Antibody variants against a PTS sugar transporter subunit IIB

An isoleucine set between two glycines marks a loop of our target, the PTS sugar transporter subunit IIB from Actinomycetes. Just beyond it runs a helix bearing both hydrophobic side chains and lysines. The binder is an antibody Fv. All structures and binding outcomes here are computer predictions, not measurements.

Target sequence: MKILTVCGMGIGTSILLKMNTEKALKALGASADVEASDIGSARGAARTVDIVLISHDLAEQLGDVPAKVIEIQNFLSVDEISQKLAPEV

Starting Fv: VH: EVQLVQSGAEVKKPGESLKISCKGSGYDSDYYFIGWVRQMPGKGLEWMGIIHPPTSDIRYSPSFQGQVTISADKSITTAYLQWSSLKASDTAMYYCARLIIGEKSYELYWGQGTLVTVSS VL: DIVMTQTPLSSPVTLGQPASISCRSSQSLLSYDGSNGLSWLQQRPGQPPRLLIYKASNRFSGVPDRFSGSGAGTDFTLKISRVEAEDVGVYYCMQTKTRSATFGGGTKVEIK

Computed backbone of the complex, before any changes:
Amino acid sequence: MKILTVCGMGIGTSILLKMNTEKALKALGASADVEASDIGSARGAARTVDIVLISHDLAEQLGDVPAKVIEIQNFLSVDEISQKLAPEV
Amino acid sequence: EVQLVQSGAEVKKPGESLKISCKGSGYDSDYYFIGWVRQMPGKGLEWMGIIHPPTSDIRYSPSFQGQVTISADKSITTAYLQWSSLKASDTAMYYCARLIIGEKSYELYWGQGTLVTVSS
Amino acid sequence: DIVMTQTPLSSPVTLGQPASISCRSSQSLLSYDGSNGLSWLQQRPGQPPRLLIYKASNRFSGVPDRFSGSGAGTDFTLKISRVEAEDVGVYYCMQTKTRSATFGGGTKVEIK
Repeated sequence: MKILTVCGMGIGTSILLKMNTEKALKALGASADVEASDIGSARGAARTVDIVLISHDLAEQLGDVPAKVIEIQNFLSVDEISQKLAPEV
Repeated sequence: EVQLVQSGAEVKKPGESLKISCKGSGYDSDYYFIGWVRQMPGKGLEWMGIIHPPTSDIRYSPSFQGQVTISADKSITTAYLQWSSLKASDTAMYYCARLIIGEKSYELYWGQGTLVTVSS
Repeated sequence: DIVMTQTPLSSPVTLGQPASISCRSSQSLLSYDGSNGLSWLQQRPGQPPRLLIYKASNRFSGVPDRFSGSGAGTDFTLKISRVEAEDVGVYYCMQTKTRSATFGGGTKVEIK
């Protein structure tokens, strides 16, 4: 399973979303490859992943992609990410 | 409150190795980064790179990629900057900085600096 | 990398008079949340830098209100409304929009 995380809120924030997604997967007992992307590369990268976790503010810019798109309101909330990933793992 | 304490000044010869440290206190969150900044004598600030200690994710400035090693030990809240072989041109003040990122907040704290002198 | 250009290089100012420092970026610093990834730092003689302004216009905790930041996109300004003796030092702008932060060249503020 491959997950793409997309956040564009400045220095280091894409790393924080990736980290929290990995924490959420661990809490769910699930395993996936997690990769971070910026919004400009996300449509291309999304063609090769199962799930896109994207910050709510960027979701409209992503456009139509074949992966399952999950919008995250608070990228710092492991609880939100876990809740929204649970049905997919 | 938040405090960054760097290791003491160093006087070294070209070709020697060196590892300097930056110990943090006053935090218990995974939402922080440690950056390293060089200031050559009489010059401005230069960004060297950044580490996210909880994940060990490291990003170097292009000018410093391959010139230094940034690392961290989260268990003792300490980040490191390391040279395998010092040059005279490495003579500078080195600062660590802690960036704390929240959804609406941005905090940036600085260590006291470590003076590194490399001379023949 | 984003190039940060600061002017002037030196700003001698009469005590109690205003100072204004300009910073220009080679690319827009505007983020999707409407904020700009631009900070202002002060370095007093012999001291480490300290944060004055973040996200272009927000004063950091403990910074006197005589310091103000403005601007957006590629053009930013730091103003000191009335320069005091303790304001002597070098001021840097710093972009944090990208993963490789960059600094302006610095502006030395001194009392003439």

Numbering is sequential along each chain, and antibody residues are labelled heavy or light. The isoleucine is target Ile11, which initially meets heavy Ile50, heavy Leu99 and light Thr96. Heavy CDR-H1 and CDR-H2 lie along the target helix from Ile15 to Lys23.

Step 1. Light Arg99, in CDR-L3, only grazes target Ile11 and Gly12. What follows if light Arg99→Asp reverses its charge? Prediction: The modelled interface improves greatly, and this variant becomes the running best. The aspartate hydrogen-bonds to the backbone of target Gly12. Elsewhere, heavy Trp47 meets target Ile11, and heavy Asp57 forms a salt bridge with target Lys18. A carboxylate can accept a bond from a backbone NH, as an arginine side chain cannot, which probably suits this glycine-rich loop.

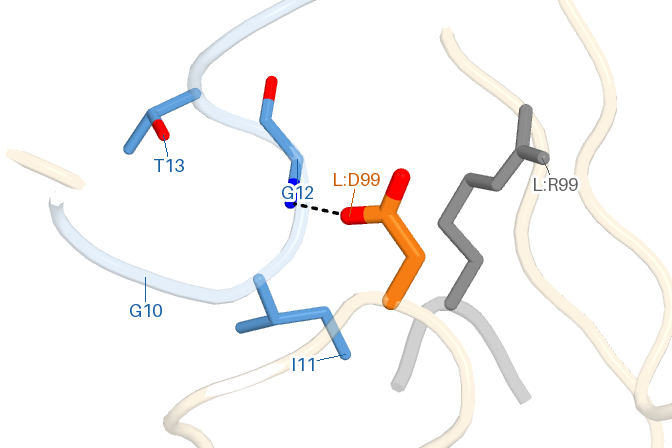
Light Arg99→Asp, with the old side chain gray, the new one orange, and target Gly10, Ile11, Gly12 and Thr13 blue. In every panel, a dashed line is a polar contact in that particular model; a bond that most other predictions lack is treated as absent in the text.

Step 2. Light Thr96, also in CDR-L3, rests against target Ile11, and their backbones share a hydrogen bond. Does removing a methyl group through light Thr96→Ser matter? Prediction: The calculation has no real preference, so threonine stays. Serine keeps both interactions, suggesting that the methyl adds little. The salt bridge from heavy Asp30 to target Lys23 disappears at no evident cost.

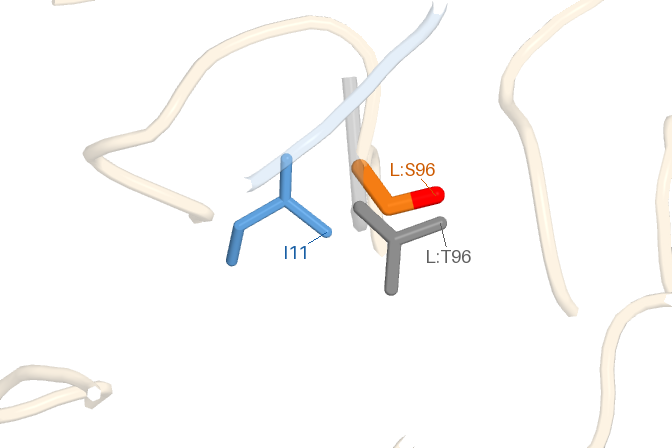
Light Thr96→Ser beside target Ile11.

Step 3. Heavy Phe33 covers target Gly12, Ile15 and Leu16; heavy His52 meets target Ile15, Leu16 and Met19; and light Tyr32 touches target His56 and Asp57. How does heavy Phe33→Tyr / heavy His52→Gly / light Tyr32→Asn fare? Prediction: This variant is expected to be a much weaker binder and is set aside. It cannot be placed reliably on the target, so its contacts are unknown. Glycine may leave a hollow over the helix, but no single replacement can be blamed.

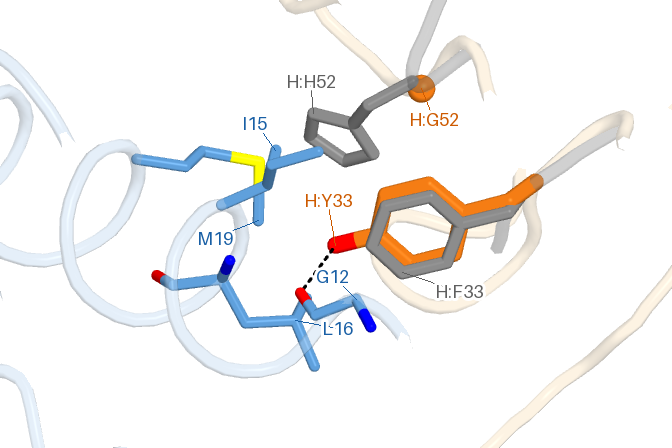
Heavy Phe33→Tyr / heavy His52→Gly with target Gly12, Ile15, Leu16 and Met19.

Step 4. Heavy Gly102, in CDR-H3, is only just within reach of target Leu76. What does a long, charged side chain do here, in heavy Gly102→Arg? Prediction: The modelled interface is about as good as before, and the running best stands. Arginine finds no lasting partner on the target, perhaps because it faces solvent. The heavy Asp30 salt bridge lapses, as does the contact of light Tyr32 with target His56.

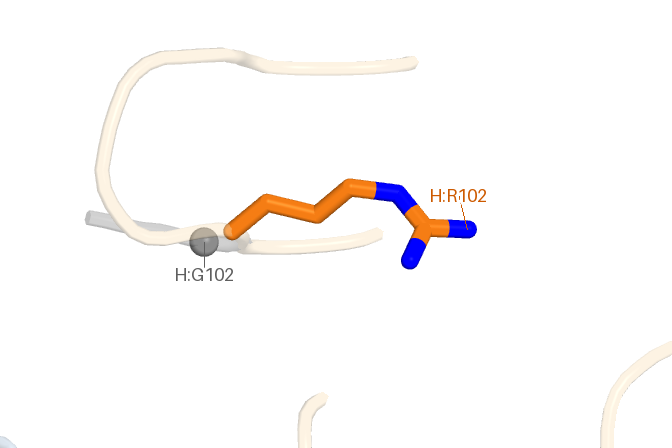
Heavy Gly102→Arg, with no target residue near enough to be drawn.

Step 5. Light Ser31, in CDR-L1, lies against target Met9. What comes of adding a methyl group with light Ser31→Thr? Prediction: Expected binding hardly moves, and the replacement is not kept. Threonine still touches the methionine and may be too similar to serine to matter. Heavy Asp57 comes near the like charge of target Glu35, while the heavy Asp30 salt bridge and a hydrogen bond from light Lys97 to the backbone of target Gly8 are lost.

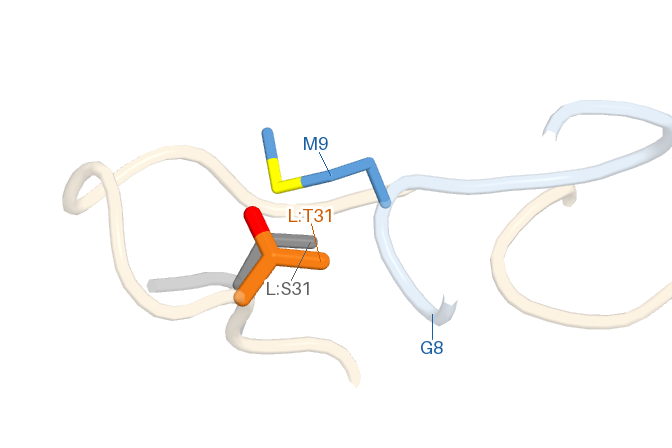
Light Ser31→Thr next to target Gly8 and Met9.

Step 6. Light Asp33 also leans on target Met9. Does lengthening it, by light Asp33→Glu, make a difference? Prediction: The variant is neither favored nor disfavored, so aspartate remains. Glutamate holds the same contact, and its charge presumably offers a methionine nothing new. The heavy Asp30 salt bridge and the light Lys97 hydrogen bond again drop out.

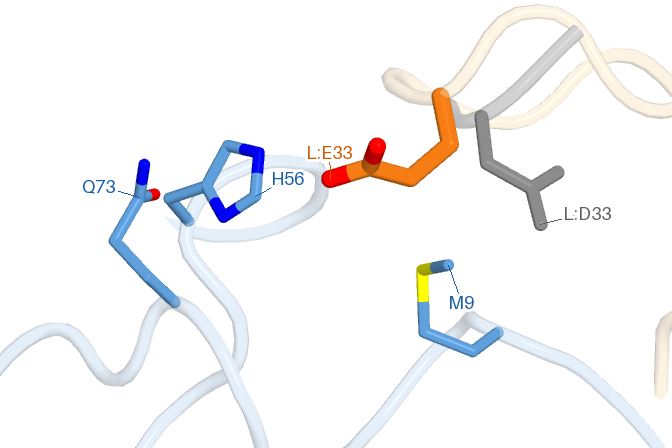
Light Asp33→Glu among target Met9, His56 and Gln73.

Step 7. Heavy Asp57, in CDR-H2, touches target Ile15 and pairs with target Lys18. What if heavy Asp57→Trp trades charge for bulk? Prediction: The modelled interface comes out roughly level, leaving the running best unchanged. Tryptophan gives up the salt bridge and lies over target Gly12 and Ile15. Heavy Arg59 loses its contact with target Ile15 and its hydrogen bond to the backbone of target Ala36, and heavy Trp47 leaves target Ile11. Gains elsewhere may compensate: heavy Thr55 reaches target Ile15, and light Tyr32 touches target Leu58 and hydrogen-bonds to target Gln61.

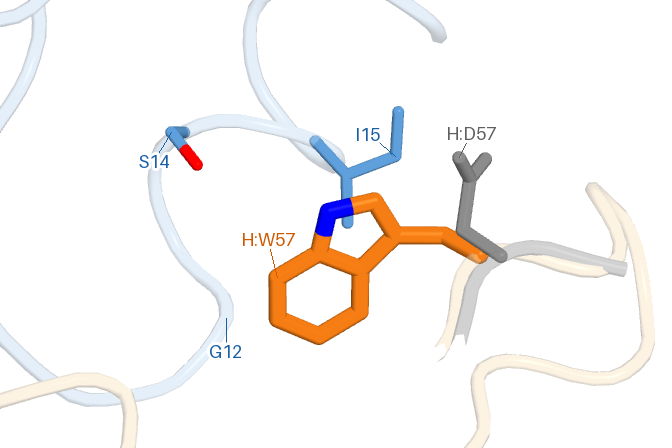
Heavy Asp57→Trp near target Gly12, Ser14 and Ile15, with the old binder laid onto the new pose.

Step 8. Heavy His52, in CDR-H2, sits on the hydrophobic patch of target Ile15, Leu16 and Met19. How is the larger ring of heavy His52→Trp received? Prediction: It is strongly disfavored by the calculation, and histidine stays. No dependable arrangement of the complex emerges. Since this replacement comes alone, the position is clearly sensitive, and a plausible reading is that the indole lacks room against the helix.

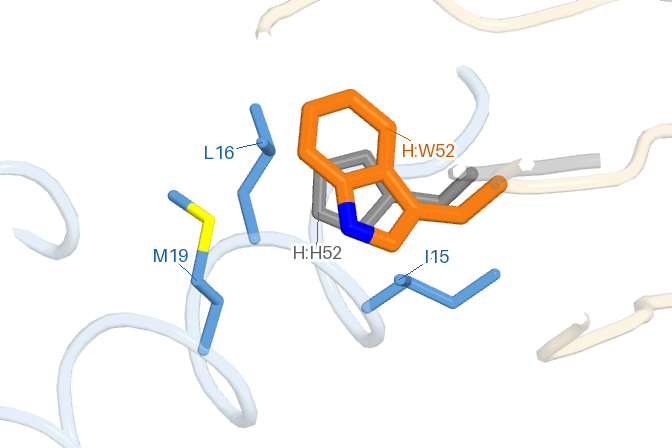
Heavy His52→Trp with target Ile15, Leu16 and Met19.

Step 9. Heavy Asp30 touches target Met19 and pairs with target Lys23. Heavy Tyr31 nestles among target Leu16, Met19 and Leu76 and hydrogen-bonds to target Asn20, while light Thr96 holds target Ile11. What should we expect of heavy Asp30→Ile / heavy Tyr31→Phe / light Thr96→Tyr? Prediction: The modelled interface deteriorates sharply, and none of these is kept. The binding geometry is too uncertain to read. Lost polar bonds along the helix or crowding at target Ile11 could each be responsible.

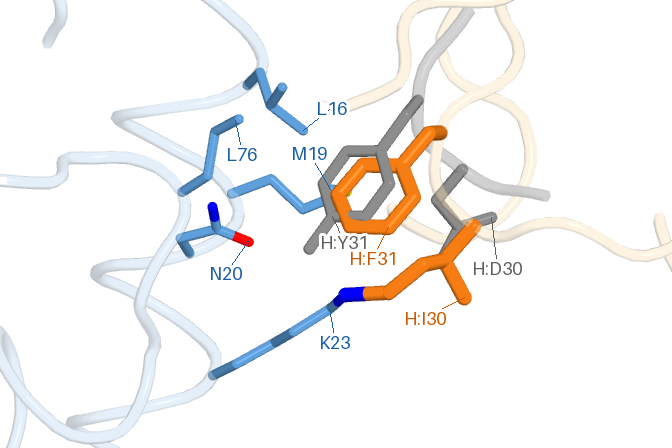
Heavy Asp30→Ile / heavy Tyr31→Phe with target Leu16, Met19, Asn20, Lys23 and Leu76.

Step 10. Return to heavy Asp57, beside target Ile15 and Lys18. Where does heavy Asp57→Phe land? Prediction: A far weaker binder is expected, so aspartate is retained. Phenylalanine touches target Ile15 but forms no salt bridge. Heavy Arg59 lets go of target Ile15 and Ala36, and light Lys97 of target Gly8. This ring seems to incur losses like those of tryptophan without the compensating contacts.

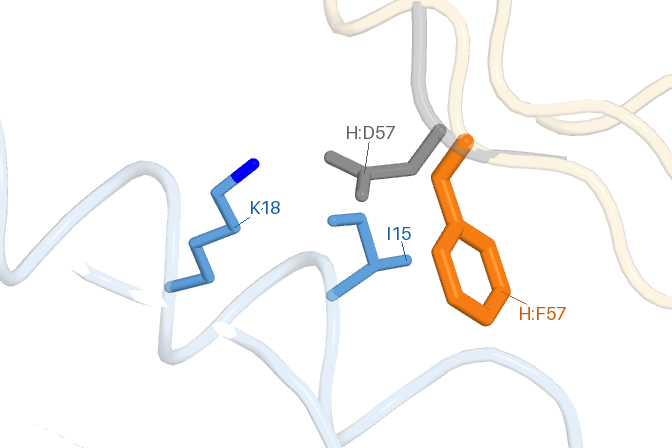
Heavy Asp57→Phe beside target Ile15 and Lys18.

Step 11. Heavy Asp30, in CDR-H1, meets target Met19 and Lys23. What does the longer acid of heavy Asp30→Glu bring? Prediction: Computed binding is much the same, and the running best holds. Glutamate preserves both the methionine contact and the salt bridge, probably because a flexible lysine can accommodate either length.

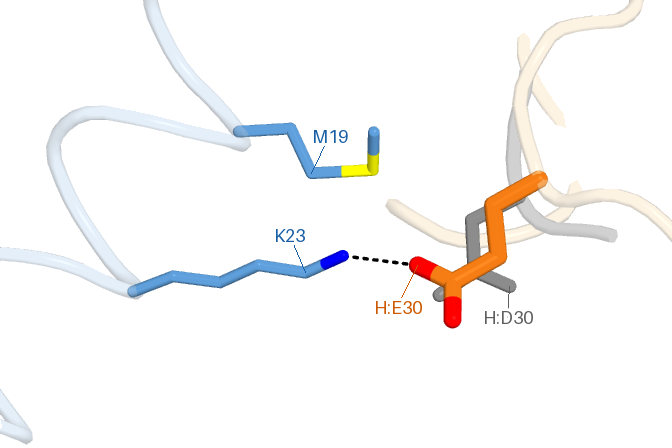
Heavy Asp30→Glu facing target Met19 and Lys23.

Step 12. Heavy Ile101, in CDR-H3, makes a hydrophobic contact with target Leu16. What happens when heavy Ile101→Asp puts a charge there? Prediction: The calculation rates the two about equally, and isoleucine stays. Aspartate scarcely reaches the leucine, heavy Tyr31 loses touch with it, and the heavy Asp30 salt bridge and light Lys97 hydrogen bond vanish. The contacts do not explain why these losses cost so little.

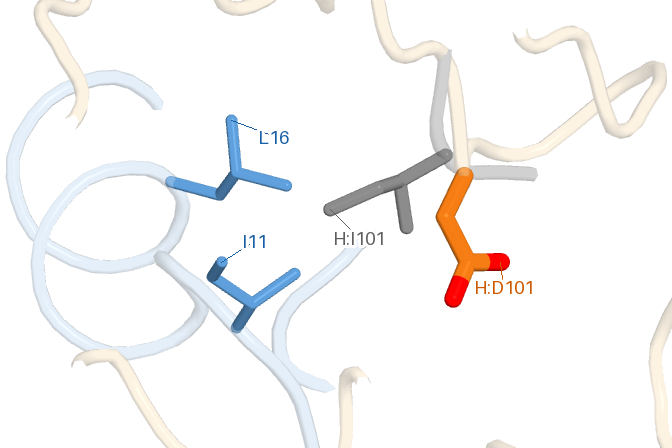
Heavy Ile101→Asp with target Ile11 and Leu16.

Step 13. Consider again light Ser31, against target Met9. How does light Ser31→Leu compare? Prediction: This variant is expected to be a stronger binder and becomes the running best. Leucine meets the same methionine, plausibly with more nonpolar surface than serine or threonine can offer. The gain comes even though heavy Leu99 loosens from target Ile11, the light Lys97 hydrogen bond is lost, and heavy Asp57 approaches target Glu35.

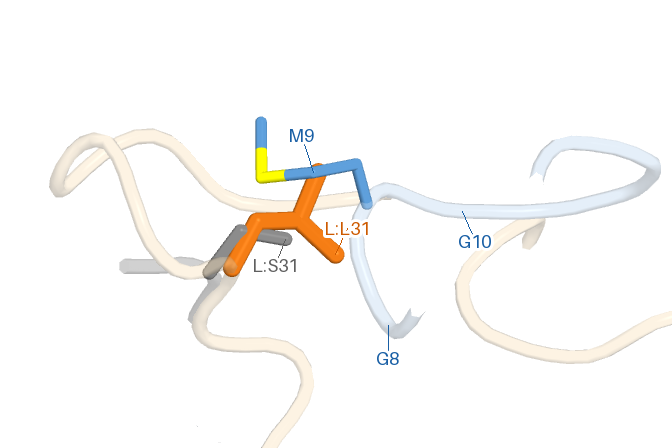
Light Ser31→Leu alongside target Gly8, Met9 and Gly10.

Step 14. Heavy Ile50 contacts target Ile11, and light Lys97 skims target Gly10 and Ile11. Light Tyr32 now lies against target Met9, His56 and Asp57 and hydrogen-bonds to target Gln73. What is the effect of heavy Ile50→Thr / light Tyr32→Trp / light Lys97→Leu? Prediction: The modelled interface deteriorates, and the set is dropped. Threonine makes no consistent contact, and leucine remains peripheral. Tryptophan keeps the tyrosine's packing partners but bonds to target Asp57 instead. Thinner hydrophobic cover for target Ile11 is a possible cause, though the step does not isolate it.

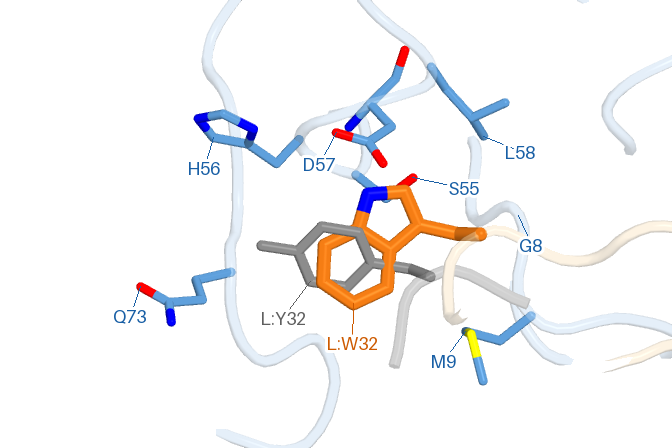
Light Tyr32→Trp amid target residues including Met9, His56, Asp57 and Gln73.

Step 15. Heavy Asp57 still touches target Ile15 and pairs with target Lys18, but now sits near the negative target Glu35. How does the balance shift with heavy Asp57→Pro? Prediction: Proline is disfavored by the calculation and is not carried forward. It keeps only the contact with target Ile15, and heavy Arg59 loses its bond to target Ala36, although heavy Leu99 regains target Ile11. As with phenylalanine, the lost polar interactions seem to go without adequate compensation.

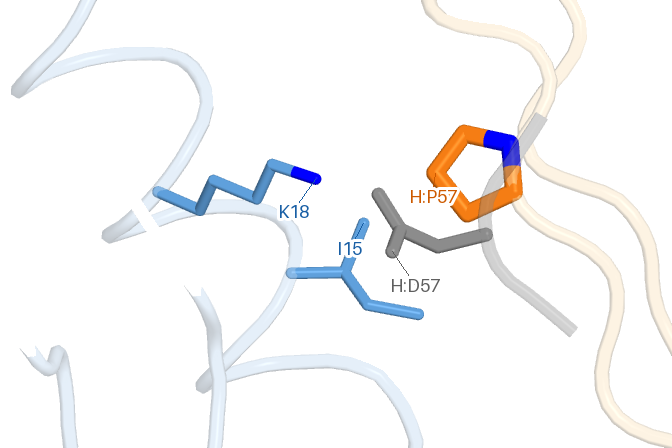
Heavy Asp57→Pro near target Ile15 and Lys18.

Step 16. Heavy Phe33 spans target Gly12, Ile15 and Leu16; heavy Leu99 just brushes target Ile11; and light Tyr32 engages target Met9, His56, Asp57 and Gln73. What if all three shrink, in heavy Phe33→Leu / heavy Leu99→Val / light Tyr32→Ser? Prediction: The modelled interface improves, giving a new running best. Leucine retains only target Gly12, and valine stays marginal. Serine settles against target Gly8, with hydrogen bonding that includes a backbone-to-backbone link, and also bonds to target Asp57. Heavy Ile101 gains target Thr13 and Phe75. Smaller side chains may let the loops sit closer, but the credit belongs to the set.

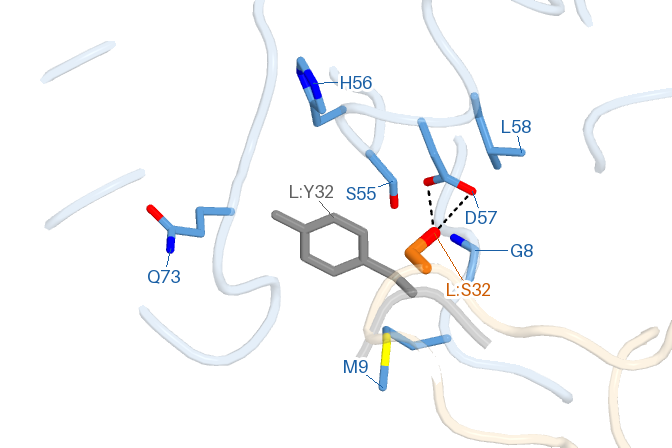
Light Tyr32→Ser amid target residues including Gly8, Met9, His56 and Asp57.

The best design overall is that of step 16, which carries heavy Phe33→Leu / heavy Leu99→Val / light Ser31→Leu / light Tyr32→Ser / light Arg99→Asp. It is predicted to bind far more strongly than the start, and its interface is modelled with confidence.

Final Fv: VH: EVQLVQSGAEVKKPGESLKISCKGSGYDSDYYLIGWVRQMPGKGLEWMGIIHPPTSDIRYSPSFQGQVTISADKSITTAYLQWSSLKASDTAMYYCARVIIGEKSYELYWGQGTLVTVSS VL: DIVMTQTPLSSPVTLGQPASISCRSSQSLLLSDGSNGLSWLQQRPGQPPRLLIYKASNRFSGVPDRFSGSGAGTDFTLKISRVEAEDVGVYYCMQTKTDSATFGGGTKVEIK

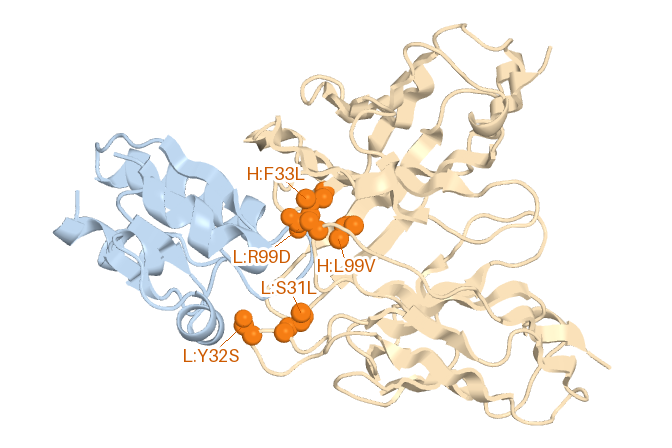
The whole final complex, with the target pale blue, the binder pale orange and the side chains that differ from the start as orange spheres.

What, then, does this target want? At its glycine-rich loop, the predictions favor short polar residues that bond to the backbone: light Asp99 at target Gly12, the largest single gain; threonine or serine at light 96 for target Ile11; and light Ser32 at target Gly8, favored together with smaller residues at heavy 33 and 99. The loop's side chains take hydrophobic partners, with light Leu31 on target Met9 and heavy Trp47 and Ile50 around target Ile11.

Along the helix, the favored designs keep heavy His52 on target Ile15, Leu16 and Met19, and heavy Tyr31 bonded to target Asn20. Heavy Asp57 pairs with target Lys18, while heavy Arg59 reaches the backbone of target Ala36. The calculations count against arginine at light 99, tryptophan at heavy 52, and phenylalanine or proline at heavy 57. Glycine at heavy 52, threonine at heavy 50 and tyrosine at light 96 also merit caution, although each was disfavored only in company with other replacements.